# Fitting a minibinder to a strand and helix on a HAD family phosphatase

A protein surface that mixes strand and helix poses two chemical problems at once. Its exposed backbone groups need hydrogen-bond partners in place of water, while its greasy, polar and charged side chains each need suitable neighbours. Such was the site on this target, a HAD family phosphatase from Candidatus Coproplasma, and the binder was a 91-residue miniprotein. All structures and binding outcomes here were computed, and none was measured.

Target sequence, possibly one domain of the protein: MKAVIFDLDGTLLDSMGLWRNAPAKYLKSLGVEAAPDLAEHFLPKTVRGGAEYLKEEYSLSVGLDEIADGVNGIMEDGYRRTIPLKEGVEQLLKALSERGIPMAIATATDRYLAEAALKRLDIAHYFKALCTCTELGVSKSDGPDVYFAAQKLLGVPADQCAVIEDSPHAARMARSAGFFTVGVKDVGGGNDQNKLIAASSVYTQSFVPTENVLKLLGID

Starting binder: GIYEIGGKPIAIDPGDNINDYIIGIILNLLERLEEEYADNEDAVEELEDIMDEVENVDDWDEIEEAVEEFREEFGDDNELIEQILAIVEEQ

Co-folded model of the target and the binder:
Amino acid sequence: MKAVIFDLDGTLLDSMGLWRNAPAKYLKSLGVEAAPDLAEHFLPKTVRGGAEYLKEEYSLSVGLDEIADGVNGIMEDGYRRTIPLKEGVEQLLKALSERGIPMAIATATDRYLAEAALKRLDIAHYFKALCTCTELGVSKSDGPDVYFAAQKLLGVPADQCAVIEDSPHAARMARSAGFFTVGVKDVGGGNDQNKLIAASSVYTQSFVPTENVLKLLGID
Amino acid sequence: GIYEIGGKPIAIDPGDNINDYIIGIILNLLERLEEEYADNEDAVEELEDIMDEVENVDDWDEIEEAVEEFREEFGDDNELIEQILAIVEEQ
């Protein structure tokens, strides 16, 4: 592989536990009790898509933009202060950087949240590009556009560009678009690992040791 | 370590049992196959029997034969069946 595109949440960041709880916390702030299955309906969507689900399902009187901002607002403290890197991420980024492998991020998370975490964790300098689904007006479920935007900025053909993902649907989308795909386990996301393995070109339970990930990428 | 399942490299922790991953992947593919044949009661029954055998597998050759029989009877040219057979034949 000659370049790497990283997903953000559940791949670089140990953030999916907080995302599972965010919509219920938002509803509670409105005095609305969440159904037990709320996270399963919310997590596959963009924040905008999740806001549409919340508004319709719970008959909310507030506008979609206010709902989306409210959910993002609950997550903002985590991005600015507390969400850690997943284990082995910093070592992997250093190893790829030392080998001259250009890197980008493709994320469903809004830019201002992503940038806050990248700055706090001091990893922003590793990435040539940060591409967001929101700014492109797309989702990872509807098409590969966010991966192609990152690939274009990296200047590497899709078949020499790896996408690292924790979501089975996102990994399948990237692979069907011609990217080499690495599925990575994320405990907080609760994704079915067998579905992720089936969707991906290769799979890893973690980024530790770094040498295993480099081997899966075909990088010496 | 790094293992191959159906020609796909998989890195798992040394303490994990690779056989559990193999069984889980085959069961997932069989469940997806069952969804494709949901309107055919005989096909569904056969797939459920195969899934029970996979859960308690003793002899992978018996699993292979059962899947090949399903393909001959119900599902020529199905990509899921070919993926299942590729994994089972390696065992």

In the starting model, the binder's second strand paired with target Tyr203 and Gln205 through the backbone of Pro9 and Ala11. Its first helix lay against target Asn194 and Ile197, and its first strand reached a target helix bearing Asn212, Lys215 and Leu216. A script chose the replacements, all in the binder, and each design was compared with the baseline, the best design up to that point.

1. Ala11Gly came out behind in the prediction. Ala11, in the second strand, had made backbone hydrogen bonds with target Tyr203 and Gln205 and rested against Thr204. With glycine, the binder could not be placed with confidence. Glycine can form the same backbone bonds, so the likely costs were the missing methyl group and a floppier strand.

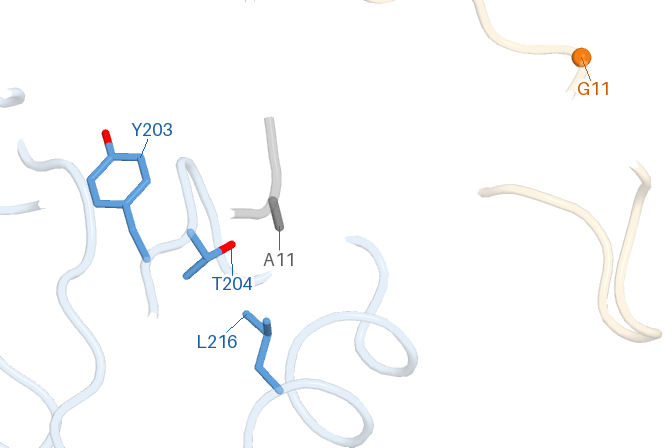
Ala11Gly laid onto the earlier pose near target Tyr203, Thr204 and Leu216, with the old side chain gray, the new one orange and target residues blue. Throughout, dashed lines are the polar contacts of just the one model drawn; the text follows the consensus of the predictions, so the two can differ.

2. Ile2Asn was predicted to impair binding. From the first strand, Ile2 had packed against target Asn212, Lys215 and Leu216, whereas the variant had no reliable pose. A polar amide was probably a poor partner for the leucine and the hydrocarbon stem of the lysine.

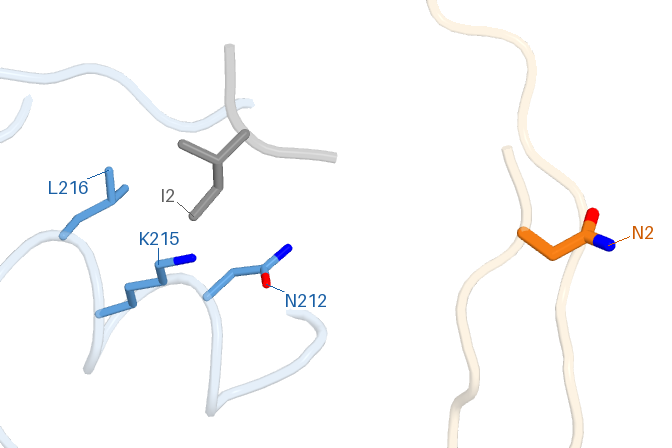
Ile2Asn superimposed on the earlier pose, with target Asn212, Lys215 and Leu216.

3. Gly15Asp scored above the baseline and was carried forward. Neither residue at this loop position kept any steady contact with the target, so the contacts did not explain the gain. An effect on the loop's own shape was one possibility.

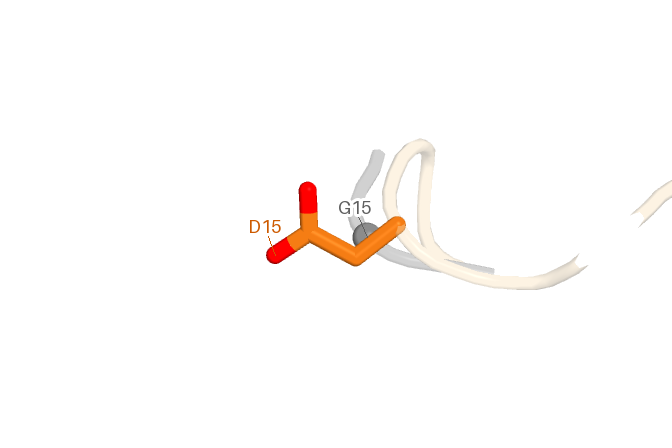
Gly15Asp, with no target residue near enough to be drawn.

4. Gly24Asp had a large negative predicted effect. In the baseline, Gly24 of the first helix only grazed target Asn194, and with aspartate the model found no convincing arrangement. The glycine may have let the helix approach closely, leaving little room for a charged side chain.

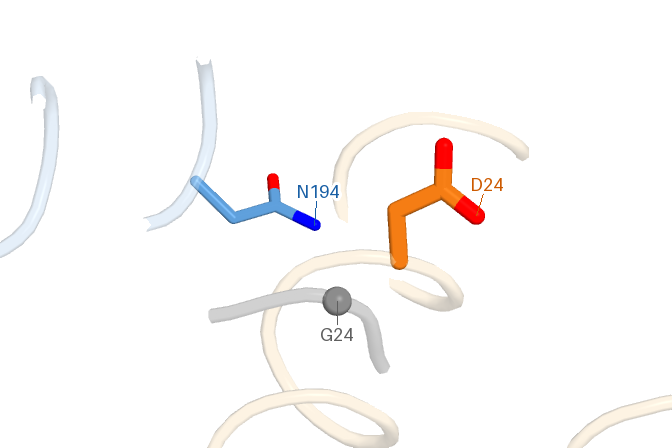
Gly24Asp beside target Asn194.

5. Lys8Thr scored below the baseline. Lys8, in the second strand, had packed against target Ile197 and Ser201 and hydrogen-bonded to the backbone of Ile197, Ala198 and Ser200, although its positive charge lay near Arg175. Threonine merely brushed Ser201, and the binder shifted. Binder Tyr21, Ile23 and Asn28 gained contacts with target Tyr203, Asn194 and Ile197 respectively, while Ile2 lost Leu216 and Ile25 lost Ile197. Removing the like charge apparently did not make up for the shorter reach.

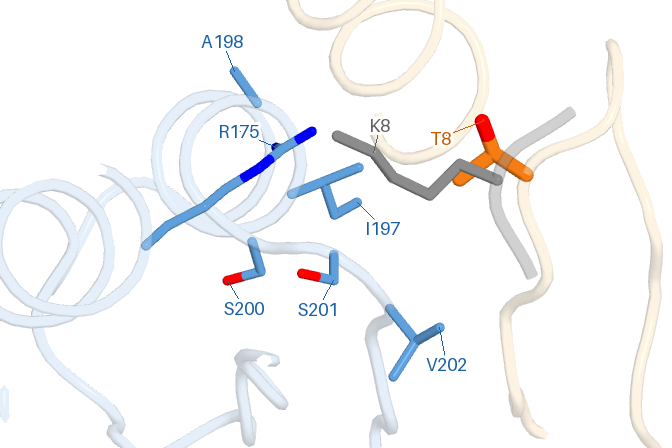
Lys8Thr among target Arg175, Ile197, Ala198, Ser200, Ser201 and Val202.

6. Lys8Arg came out far behind in the prediction, and no dependable pose emerged. Arginine kept the positive charge that had sat near target Arg175, and its broad guanidinium group may not have fitted where lysine's compact tip met the target backbone.

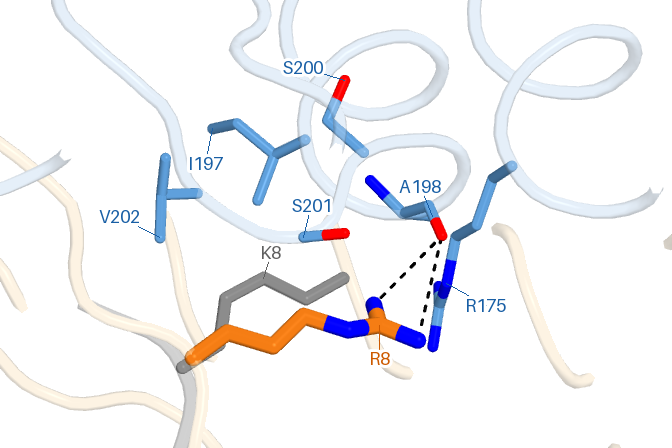
Lys8Arg with target Arg175 and the stretch around Ile197 and Ser201.

7. Ile10Trp was predicted to impair binding severely. Ile10, in the second strand, had nestled against target Ile197 and Tyr203, but the tryptophan variant's placement was uncertain. Both side chains are hydrophobic, which suggested that the indole was simply too bulky.

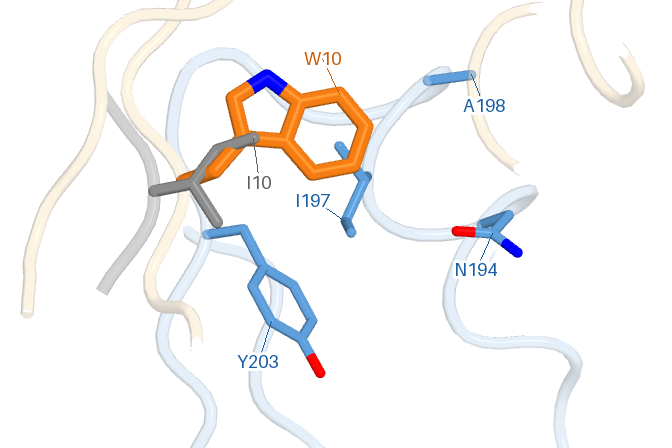
Ile10Trp overlaid on the earlier pose, near target Asn194, Ile197, Ala198 and Tyr203.

8. Gly24Ala scored below the baseline. Where glycine had lightly touched target Asn194, an added methyl group left the complex without a trustworthy pose. Alanine normally suits a helix better than glycine, so crowding seemed a likelier cause than damage to the helix.

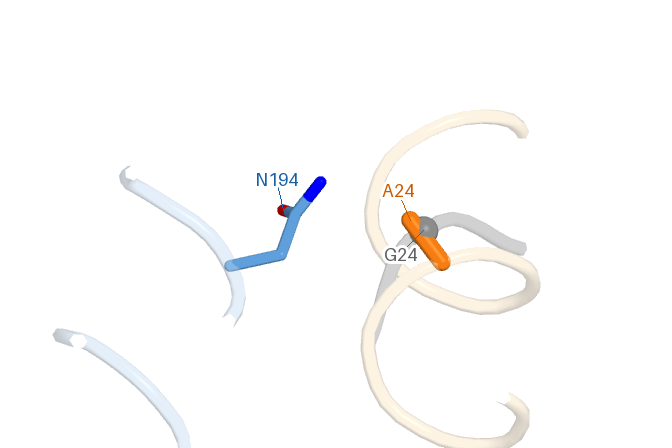
Gly24Ala next to target Asn194.

9. Tyr21Gln had a strongly negative predicted effect. From the first helix, Tyr21 had both packed on target Ile197 and hydrogen-bonded to Gln205. The variant could not be docked convincingly. Glutamine can also make hydrogen bonds, but it presumably lacked the ring's packing surface and rigid reach.

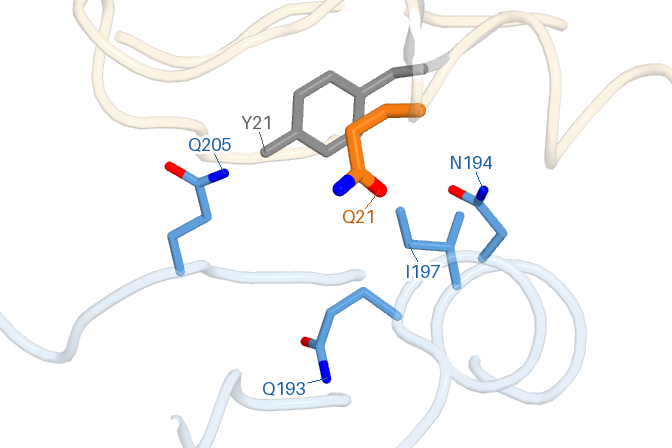
Tyr21Gln with target Gln193, Asn194, Ile197 and Gln205.

10. Ile10Leu was predicted to improve binding, and it joined Gly15Asp in the baseline. Leucine packed against target Ile197 and Tyr203, just as isoleucine had, so the contacts alone did not account for the difference. The two are the same size but branch at different carbons, and leucine's shape may have sat more comfortably in a space that seemed too tight for tryptophan.

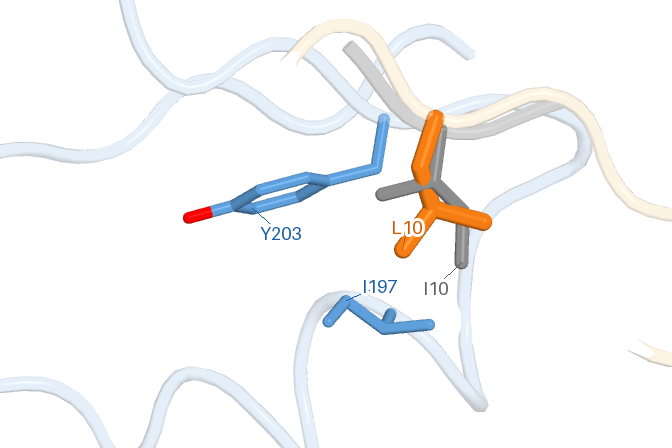
Ile10Leu against target Ile197 and Tyr203.

11. Gly1Glu scored far below the baseline. Gly1, at the start of the first strand, had made only glancing contact with target Asn212, yet glutamate left the binding mode unresolved. So light a contact offered no clear explanation for so large a drop.

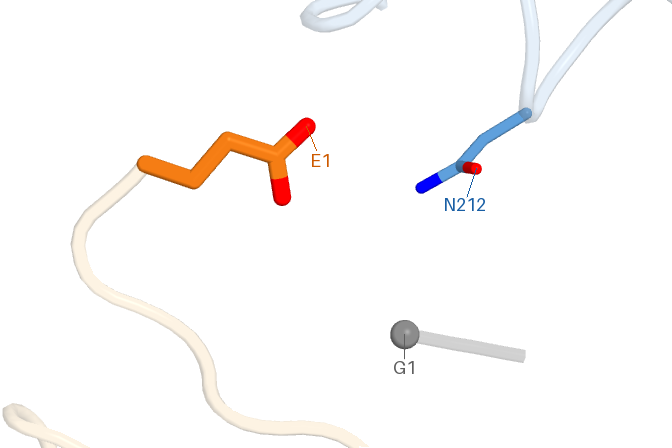
Gly1Glu laid onto the earlier pose beside target Asn212.

12. Lys8Phe came out far ahead in the prediction and entered the baseline. Phenylalanine gave up lysine's hydrogen bonds to the target backbone and removed the positive charge near Arg175. It kept the packing on Ile197 and Ser201 and extended it to Val202 and Tyr203.

The rest of the interface adjusted too. Binder Asp20 gained a backbone hydrogen bond to target Gln193, and Tyr21 gained packing on Gln193 and Tyr203, while Ile2 lost Leu216 and both Leu10 and Ile25 lost Ile197. Since uncharged threonine had not helped, the benefit probably owed much to the ring's fit against the target strand.

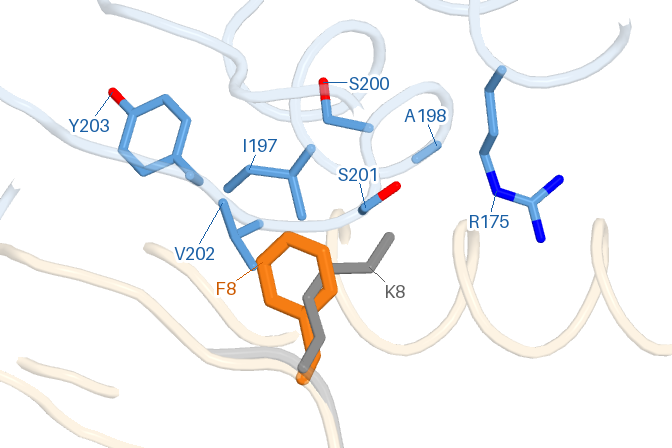
Lys8Phe among target Arg175, Ile197, Ala198 and Ser200 through Tyr203.

13. Phe8Ile had a large negative predicted effect. Isoleucine only skimmed target Ser201, giving up the ring's packing on Ile197, Val202 and Tyr203. Binder Asp20 and Tyr21 also lost the contacts they had gained with phenylalanine. Hydrophobicity was apparently not enough: like threonine, this short, beta-branched side chain seemed unable to reach across the patch.

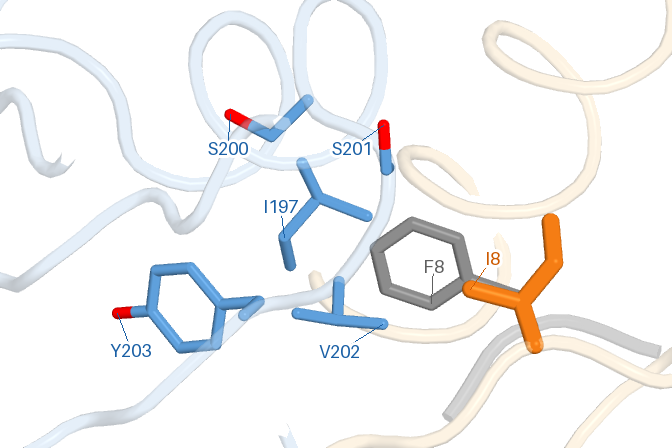
Phe8Ile with target Ile197, Ser200, Ser201, Val202 and Tyr203.

14. Leu27His came out behind in the prediction. Leu27, in the first helix, had barely reached target Asn194 and Ala198, whereas histidine packed on Ala198. However, the backbone hydrogen bond from binder Asp20 moved from target Gln193 to Asn194, Tyr21 lost Gln193, and Ile23 lost Asn194. The new contact may have nudged the helix out of a better position.

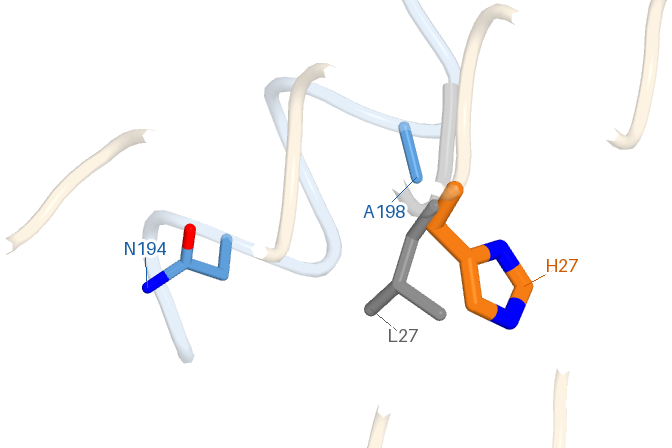
Leu27His near target Asn194 and Ala198.

15. Phe8Gly was predicted to impair binding heavily. The ring that had covered target Ile197, Ser201, Val202 and Tyr203 was gone, and no well-defined pose remained. Glycine probably left that surface uncovered and loosened the binder's strand as well.

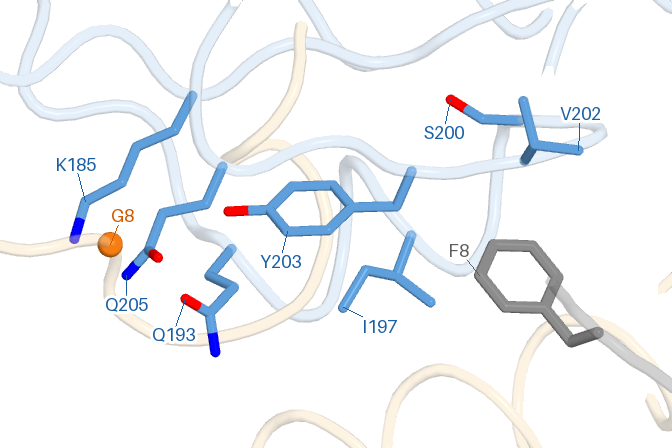
Phe8Gly superimposed on the earlier pose, with target residues including Ile197, Ser200, Val202 and Tyr203.

16. Gly24Thr scored far below the baseline. In this baseline, the backbone of Gly24 hydrogen-bonded to target Asn194. Threonine both hydrogen-bonded to and packed on Asn194, and binder Ile12 gained contact with Gln205. Yet Asp20 lost its bond to target Gln193, and Tyr21 lost its packing on Gln193 and Tyr203. Together with the aspartate and alanine results, this suggested that a side chain here interfered with the seating of the helix, even when it made contacts of its own.

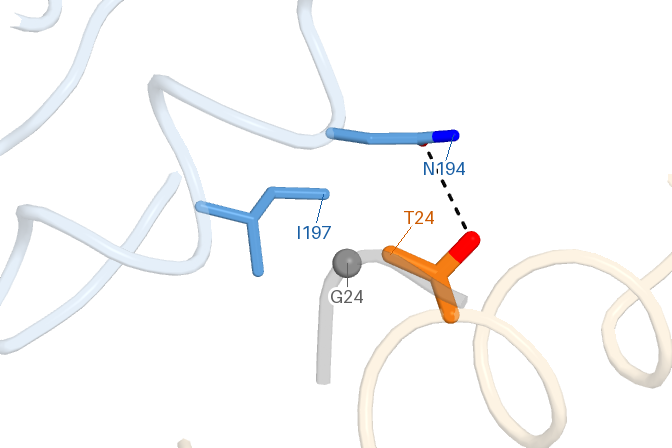
Gly24Thr with target Asn194 and Ile197.

17. Phe8Trp had a strongly negative predicted effect. Phenylalanine had lain against target Ile197 and Ser201 through Tyr203, but with tryptophan the model could not settle on a position for the binder. Being aromatic did not suffice, and the fused rings were probably too large.

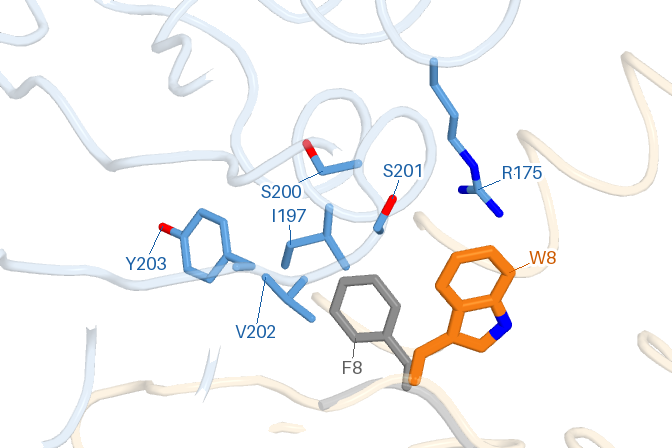
Phe8Trp among target Arg175, Ile197 and Ser200 through Tyr203.

The best design overall was design 12, carrying Lys8Phe + Ile10Leu + Gly15Asp. It came out far ahead of the starting binder in the prediction, and its interface was modelled with confidence.

Final binder: GIYEIGGFPLAIDPDDNINDYIIGIILNLLERLEEEYADNEDAVEELEDIMDEVENVDDWDEIEEAVEEFREEFGDDNELIEQILAIVEEQ

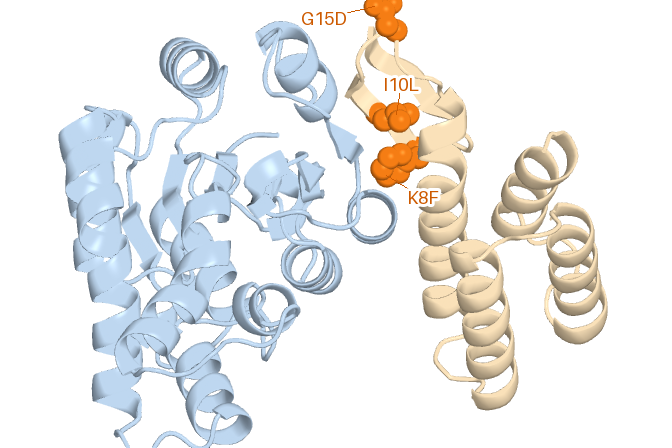
The whole final complex, with the target pale blue, the binder pale orange and the side chains that differ from the start as orange spheres.

What the predictions favored for this target was strand pairing surrounded by closely fitted side chains. Binder Pro9 and Ala11 paired with the backbone of target Tyr203 and Gln205, and alanine was preferred to glycine at position 11. Position 8 did best with phenylalanine spanning target Ile197 through to Val202 and Tyr203, and position 10 with leucine against Tyr203. Position 2 favored hydrophobic isoleucine over asparagine beside target Asn212 and Lys215. Aspartate was preferred at loop position 15, for reasons the contacts left open.

Along the binder's helix, the predictions favored Tyr21, which packed on target Gln193, Ile197 and Tyr203 and hydrogen-bonded to Gln205, and glycine at position 24, facing Asn194. In the final model, binder Asn28 bonded to the target backbone groups once served by Lys8, while Glu31 and Glu35 formed salt bridges with target Arg172 and Arg175 respectively, though these positions were never varied.

The choices to avoid, by these predictions, were tryptophan at 8 or 10, small, beta-branched or positively charged residues at 8, a side chain at 24, glutamine at 21, histidine at 27 and glutamate at 1. Added contacts at 24 and 27 came with worse predicted binding, so a new contact was best judged by what happened to the rest of the interface.